Interviewer: A phenylalanine on the target, a bacterial DinB-like domain-containing protein, lies against the third helix of an 81-residue minibinder.

The target is: MATPTPKEQFLDAYQREHATTMRVLRAYPPDQLDLRPHPASKTARELAWVFVLERGLGTKVYHNEFAGGVPSGKPPQPPESWDALLGALEKAHKDLGDLVRSTPDAKLSEKVKFMTGPKTLGDWSRMAFLWFMLHDEIHHRGQFSVYLRIAGGKVPSIYGPSADEPWL

The starting binder, our first reference, is: GNPFGKSLEEAKEALEEYIDYYEEEVEDGYLDENDEFLKEAYEIYERFENAEDLDEDEADDLVDESYLFMLYMYRKDTVGD

Modelled complex:
Amino acid sequence: MATPTPKEQFLDAYQREHATTMRVLRAYPPDQLDLRPHPASKTARELAWVFVLERGLGTKVYHNEFAGGVPSGKPPQPPESWDALLGALEKAHKDLGDLVRSTPDAKLSEKVKFMTGPKTLGDWSRMAFLWFMLHDEIHHRGQFSVYLRIAGGKVPSIYGPSADEPWL
Amino acid sequence: GNPFGKSLEEAKEALEEYIDYYEEEVEDGYLDENDEFLKEAYEIYERFENAEDLDEDEADDLVDESYLFMLYMYRKDTVGD
């Protein structure tokens, strides 16, 4: 078997992690979306919306939209309905995946502009930014699993056993 | 320099749009009226009020600072902690 290309490696991880993220999100009780575990924290609805917003951000960075400033238009607000939010995530996930799939490998190595530190505009390869987003999804999913337990839901196994899905 | 390639007028208009957005969030109860980032936006905006006193380098710096601030806010609004 041929070694997977960098694009194929990313797309494989992107799809596998999405399936896990959806298992965690679908376990969340829809009547607890306004749960805010601390005054400085997002609500569950707002945190779940980050998964959608980051795919939108990734698409804009992919197109180098920040090289000339900040794109017009504000990030959208989350919908009230949990089903609408999950539907938006599935659509955003598919659209970004299709964009990456249609991109030649050489273009994924090219640089685009975004933040590289506090108030610093710098270079990212498209591939590096895609991996950054995927790692950040995993990070936020870990935060969301805490919300899920507080809300009375069952936290699925994620890379290993959980209190609710022990590996005995 | 001016890595964004924008005029003072363009930067001022972009910042006004951001401020209008956050003022709506204050009215809607999503943002504290004393939010530190909203205060920073107002401070940057006041510098445009005196922009005719700026030399070319100072004008470029103001444009750059405005867009880097707006970029930071965009990222903060699209990514969690």
């Amino acid at each position: 078997m041929a070694t997977p290309t960098p694009k194929e490696q990313f797309l494989d991880a992107y799809q596998r992690e999405h399936a896990t993220t959806m298992r965690v999100l679908r376990a969340y009780p829809p009547d607890q979306l306004d749960l805010r575990p601390h005054p400085a924290s997002k609500t569950a609805r707002e945190l779940a919306w980050v998964f959608v917003l980051e795919r939108g951000l990734g698409t804009k960075v992919y197109h180098n939209e920040f090289a000339g400033g900040v794109p017009s238009g504000k990030p959208p607000q989350p919908p009230e309905s949990w089903d609408a939010l999950l539907g938006a995530l599935e659509k955003a996930h598919k659209d970004l995946g299709d964009l990456v799939r249609s991109t030649p490998d050489a273009k994924l190595s090219e640089k685009v502009k975004f933040m590289t530190g506090p108030k610093t505009l710098g270079d990212w390869s498209r591939m590096a930014f895609l991996w950054f987003m995927l790692h950040d999804e995993i990070h936020h999913r870990g935060q969301f699993s805490v919300y899920l337990r507080i809300a009375g839901g069952k936290v699925p196994s994620i890379y290993g056993p959980s209190a609710d899905e022990p590996w005995l | 320099g001016n890595p964004f390639g924008k005029s003072l007028e363009e930067a001022k208009e972009a910042l006004e749009e951001y401020i209008d957005y956050y003022e709506e969030e204050v009215e809607d109860g999503y943002l504290d009226e004393n939010d530190e980032f909203l205060k920073e936006a107002y401070e940057i905006y006041e510098r445009f009020e005196n922009a005719e006193d700026l030399d070319e380098d100072e004008a470029d710096d103001l444009v750059d600072e405005s867009y880097l601030f707006m970029l930071y806010m965009y990222r903060k609004d699209t990514v969690g902690d």

What surrounds that residue?

Designer: Target Phe66 adjoins a loop carrying Val70 and a hydrophobic patch of Phe114, Met115 and Leu121. Binder helix 1 flanks that loop, and the binder's tail reaches target His139 and His140. However plausible, all structures and binding effects here are computed, not measured.

Interviewer: The first step makes the binder substitutions Pro3Gln and Arg75Trp. What happens?

Designer: Predicted affinity rises, and both enter the reference. On helix 3, Trp75 keeps arginine's contact with target Phe114, though not Met115, while loop position 3 stays peripheral. An uncharged ring may suit this hydrophobic patch, but neither substitution is isolated.

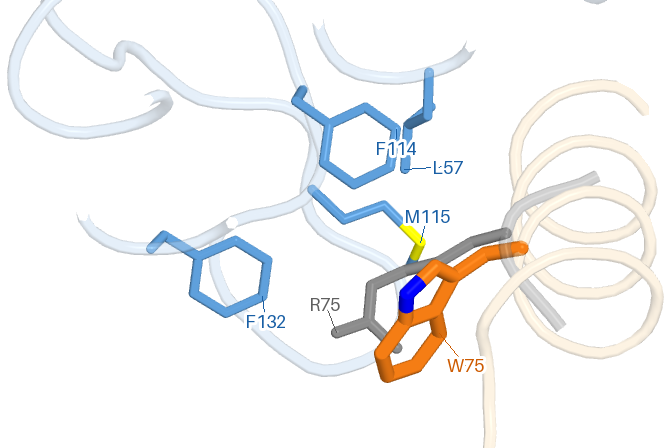
Arg75Trp near target Phe114 and Met115, with the old side chain gray, the new orange and target residues blue. These views use one predicted model apiece and draw its polar contacts as dashes; only those that persist from model to model count as bonds in the text.

Interviewer: What about Gly80Glu and Asp81Gln in the tail?

Designer: They are predicted to impair binding, so the reference stands. Position 80 keeps its backbone hydrogen bond to target Lys42, but Gln81 loses aspartate's bonds to target His139 and His140. The longer, neutral residue may anchor the tail less well.

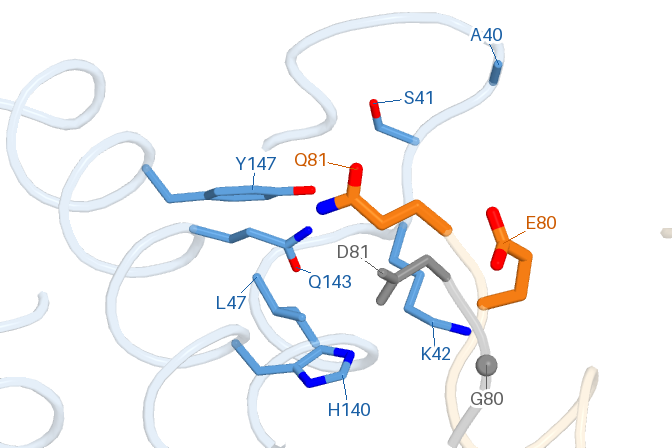
Gly80Glu and Asp81Gln near target Lys42, His140 and Gln143.

Interviewer: And Phe4Thr with Glu17His?

Designer: The modelled interface deteriorates, and both are dropped. Binder Phe4 reaches from its loop to target Gly69 and Leu121, whereas the smaller threonine only grazes the surface. Position 17 has little contact to lose, so the missing ring is the likelier cause.

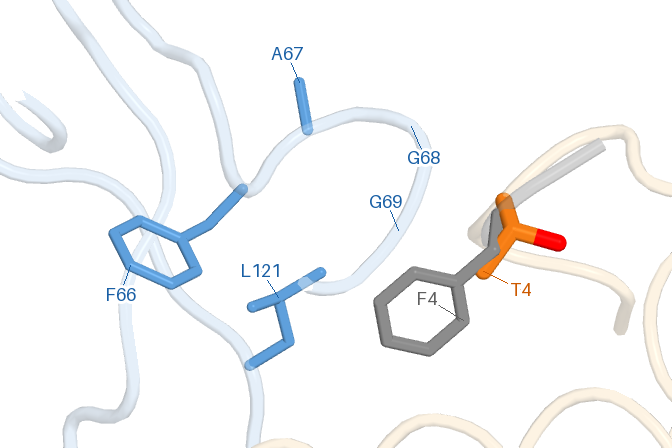
Phe4Thr near target Gly69 and Leu121.

Interviewer: How does Leu71Ile fare?

Designer: It is expected to help, and is kept. This helix 3 residue still meets target Phe66, Val70, Phe114 and Met115, and adds Gly69. Isoleucine is leucine's size but branches nearer the backbone, which suggests a better fit of shape.

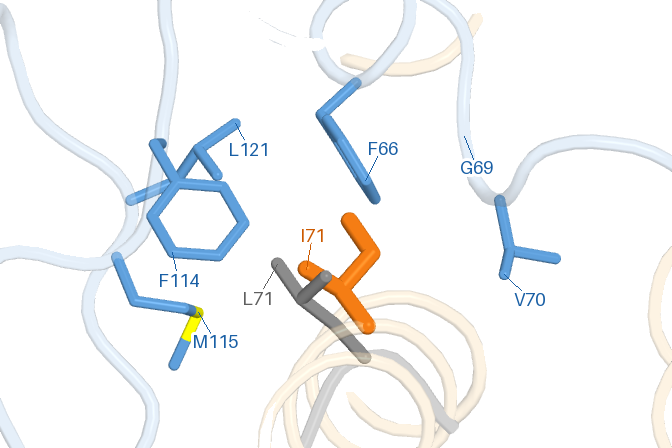
Leu71Ile among target Phe66, Gly69, Val70 and Phe114.

Interviewer: What do Tyr74Phe and Val79Lys do?

Designer: Predicted affinity is about the same, so neither is kept. Without its hydroxyl, ring 74 retains every partner except target Pro75. Lys79 trades valine's contacts with target Val50, Glu54 and Leu57 for a salt bridge to Asp136. Gains and losses may cancel.

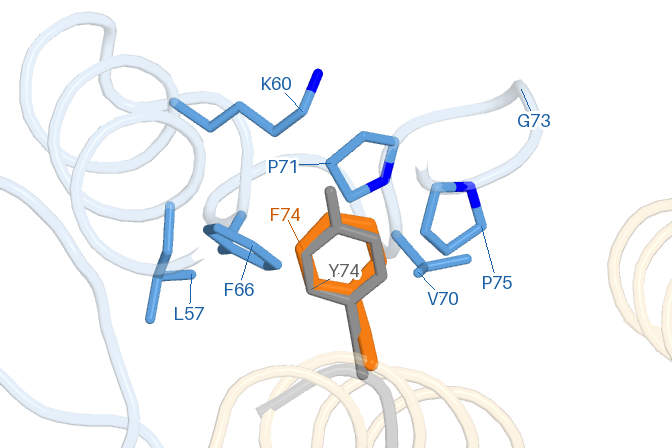
Tyr74Phe near target Leu57, Phe66 and Pro75.

Interviewer: And Met70Leu, also on helix 3?

Designer: The modelled interface improves, giving a new reference. Both side chains touch target Val70, so the contacts don't explain it. Perhaps the less flexible leucine is easier to hold in place.

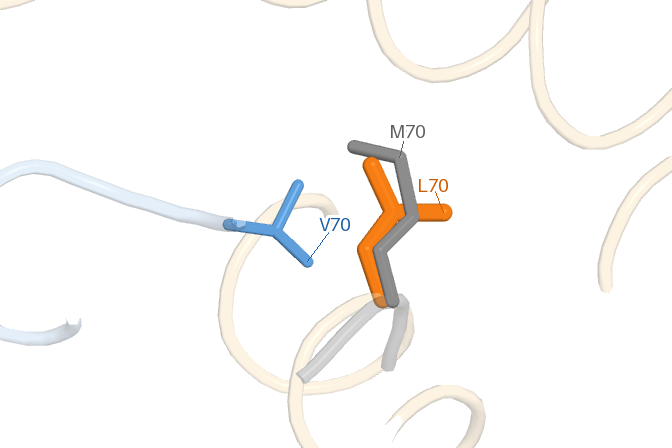
Met70Leu beside target Val70.

Interviewer: What follows from Phe4Leu with Ile71Phe?

Designer: Predicted affinity falls sharply, and both are discarded. Leu4 keeps target Leu121 but exchanges Gly68 and Gly69 for Ala67. Phe71 gains target Leu121 and loses Phe114. A rigid ring may be too bulky at 71, though losing the ring at 4 could also contribute.

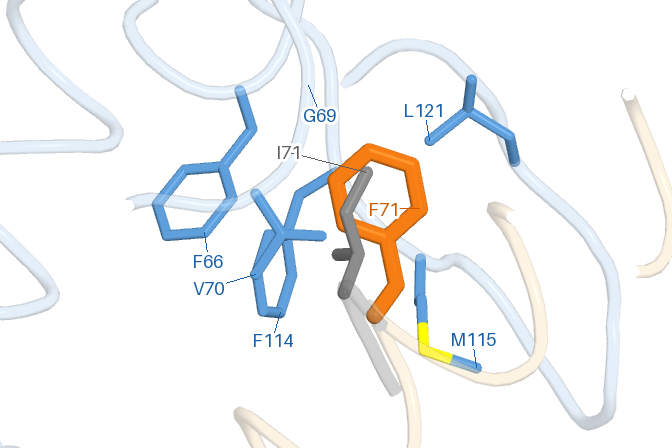
Ile71Phe among target Phe66, Phe114 and Leu121.

Interviewer: How about Leu68Phe and Val79Asn?

Designer: This step is expected to hurt, so the reference holds. Phe68 adds target Met115 and Thr120 to its neighbours, but Asn79 leaves target Val50, Glu54 and Leu57, and its backbone bond moves from His140 to Lys42. Losing nonpolar contact at the helix end may outweigh any gain.

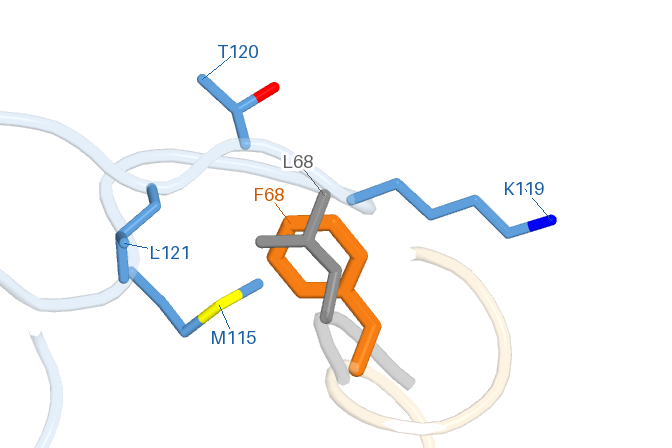
Leu68Phe near target Met115, Lys119, Thr120 and Leu121.

Interviewer: On helix 1, what of Tyr21Phe and Glu25Asp?

Designer: Predicted affinity is higher, and both carry forward. Phe21 stays against target Lys74 and adds Gly73. Asp25 forms a salt bridge with that lysine, where glutamate had no lasting partner. Binder Tyr18 also engages target Val70 and the backbone of Pro71, so the helix may sit better along this loop.

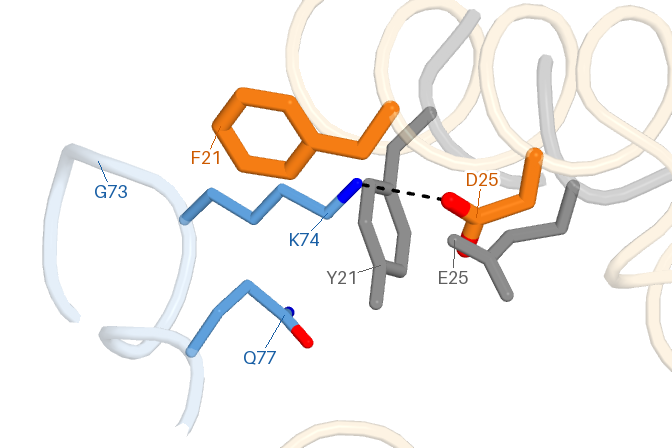
Tyr21Phe and Glu25Asp near target Gly73, Lys74 and Gln77.

Interviewer: And Ile71Ala with Val79Phe?

Designer: The pair is predicted to impair binding and is set aside. Ala71 keeps only target Phe66 and Met115. Phe79 reaches target Phe129, Phe132 and Asp136, but loses Val50 and the backbone bond to His140. Alanine probably leaves the central patch underfilled, though either substitution could be costly.

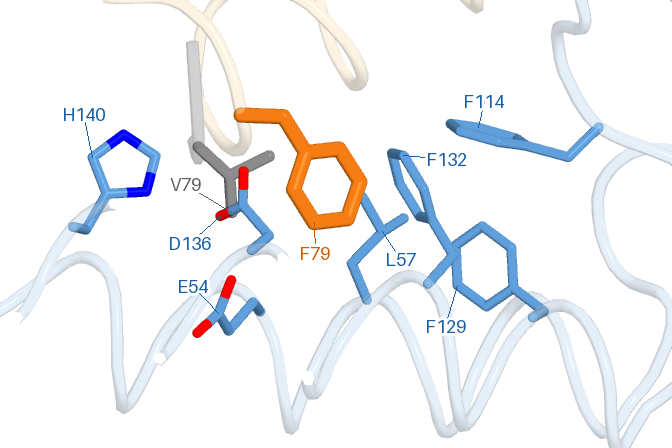
Val79Phe near target Phe129, Phe132 and Asp136.

Interviewer: What comes of Tyr67Leu and Thr78Asn?

Designer: Predicted affinity is lower, and neither stays. Leu67 loses tyrosine's hold on target Gly69 and Val70, while Asn78 keeps target Leu53 but not Pro75. Hydrogen bonds from binder Val79 and Asp81 to the target histidines also disappear. The ring and threonine's methyl may both help seat helix 3.

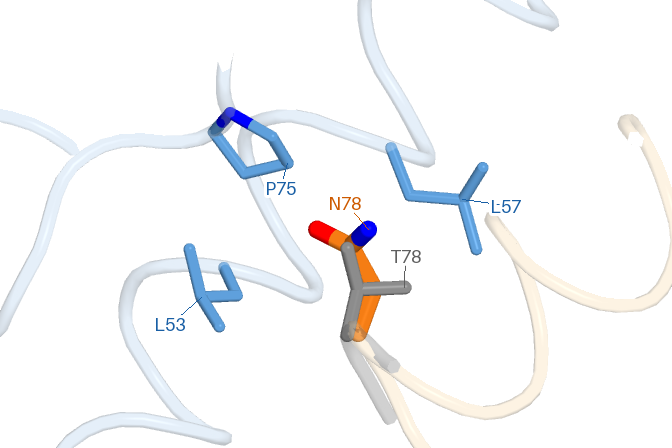
Thr78Asn near target Leu53, Leu57 and Pro75.

Interviewer: And Tyr30Glu with Ser66Ala?

Designer: They are predicted to improve binding and join the reference. Neither position has a stable target contact before or after, so there is no direct explanation. Alanine might stabilize helix 3, and glutamate might suit the loop at 30.

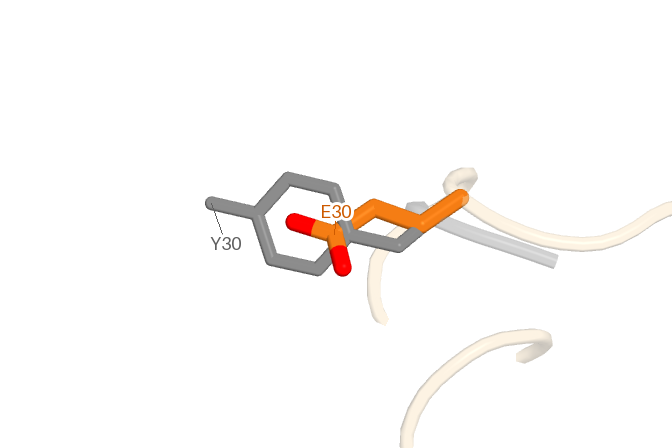
Tyr30Glu, with no target residue close enough to draw.

Interviewer: What does Phe21Asp do alone?

Designer: Predicted affinity falls, so phenylalanine stays. Aspartate still touches target Lys74 but forms no salt bridge, despite the opposite charge. Binder Tyr18 also loses target Val70 and Pro71, suggesting that ring 21 helps position its neighbour.

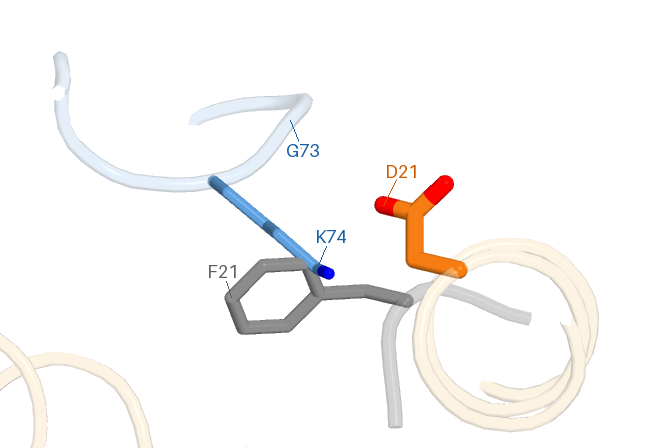
Phe21Asp beside target Gly73 and Lys74.

Interviewer: And Phe21Val?

Designer: It too is expected to hurt, and is dropped. Valine touches target Lys74, yet the same Tyr18 contacts vanish, as does binder Glu17's hydrogen bond to target Ser72. Being nonpolar seems insufficient here; the broad ring probably matters.

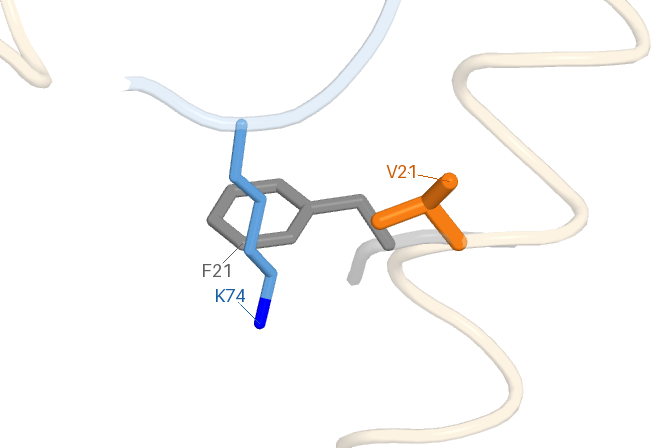
Phe21Val beside target Lys74.

Interviewer: What about Tyr18Phe with Ile71Leu?

Designer: The modelled interface deteriorates greatly, leaving the reference unchanged. Lacking the hydroxyl, Phe18 loses both the hydrogen bond to target Pro71's backbone and the contact with Val70. Leu71 gives up target Gly69, reversing the earlier gain. Both plausibly contribute.

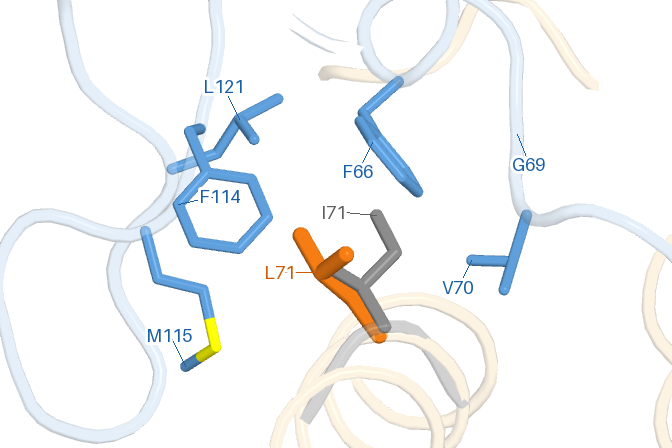
Ile71Leu among target Phe66, Gly69, Val70 and Phe114.

Interviewer: Which design is best overall?

Designer: The one carrying Pro3Gln, Tyr21Phe, Glu25Asp, Tyr30Glu, Ser66Ala, Met70Leu, Leu71Ile and Arg75Trp. Its predicted binding is far better than the starting design's, and its interface is modelled with confidence.

Its sequence is: GNQFGKSLEEAKEALEEYIDFYEEDVEDGELDENDEFLKEAYEIYERFENAEDLDEDEADDLVDEAYLFLIYMYWKDTVGD

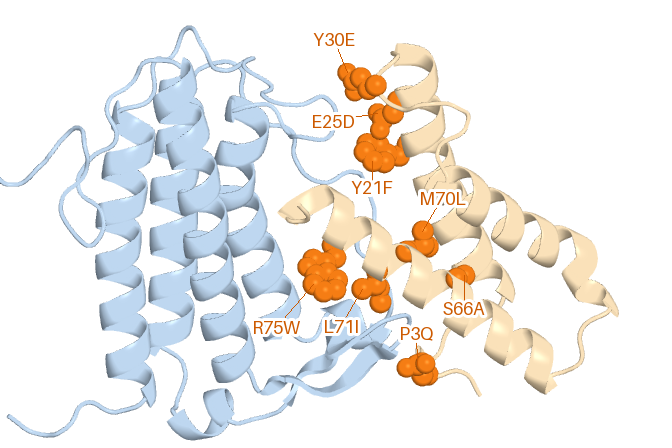
The final complex, with the target pale blue, the binder pale orange and side chains that differ from the start as orange spheres.

Interviewer: So what does this target want from a binder?

Designer: The predictions favor a closely fitted hydrophobic face on helix 3. Single substitutions support binder Ile71 against target Phe66 and Phe114, Leu70 against target Val70, and, on helix 1, Phe21 against target Lys74.

Paired steps suggest the rest, less firmly: aromatic rings at binder positions 4, 67, 74 and 75, compact Thr78 and Val79, Tyr18 bonding to the target loop, and Asp81 meeting the target histidines. Binder Asp25's salt bridge is absent from the final model, so it seems less dependable.

The predictions argue against shrinking or enlarging residue 71, removing the ring at 21, or giving up the hydrogen bonds at 18 and 81. Larger side chains that merely touch more of the target offer no assured gain.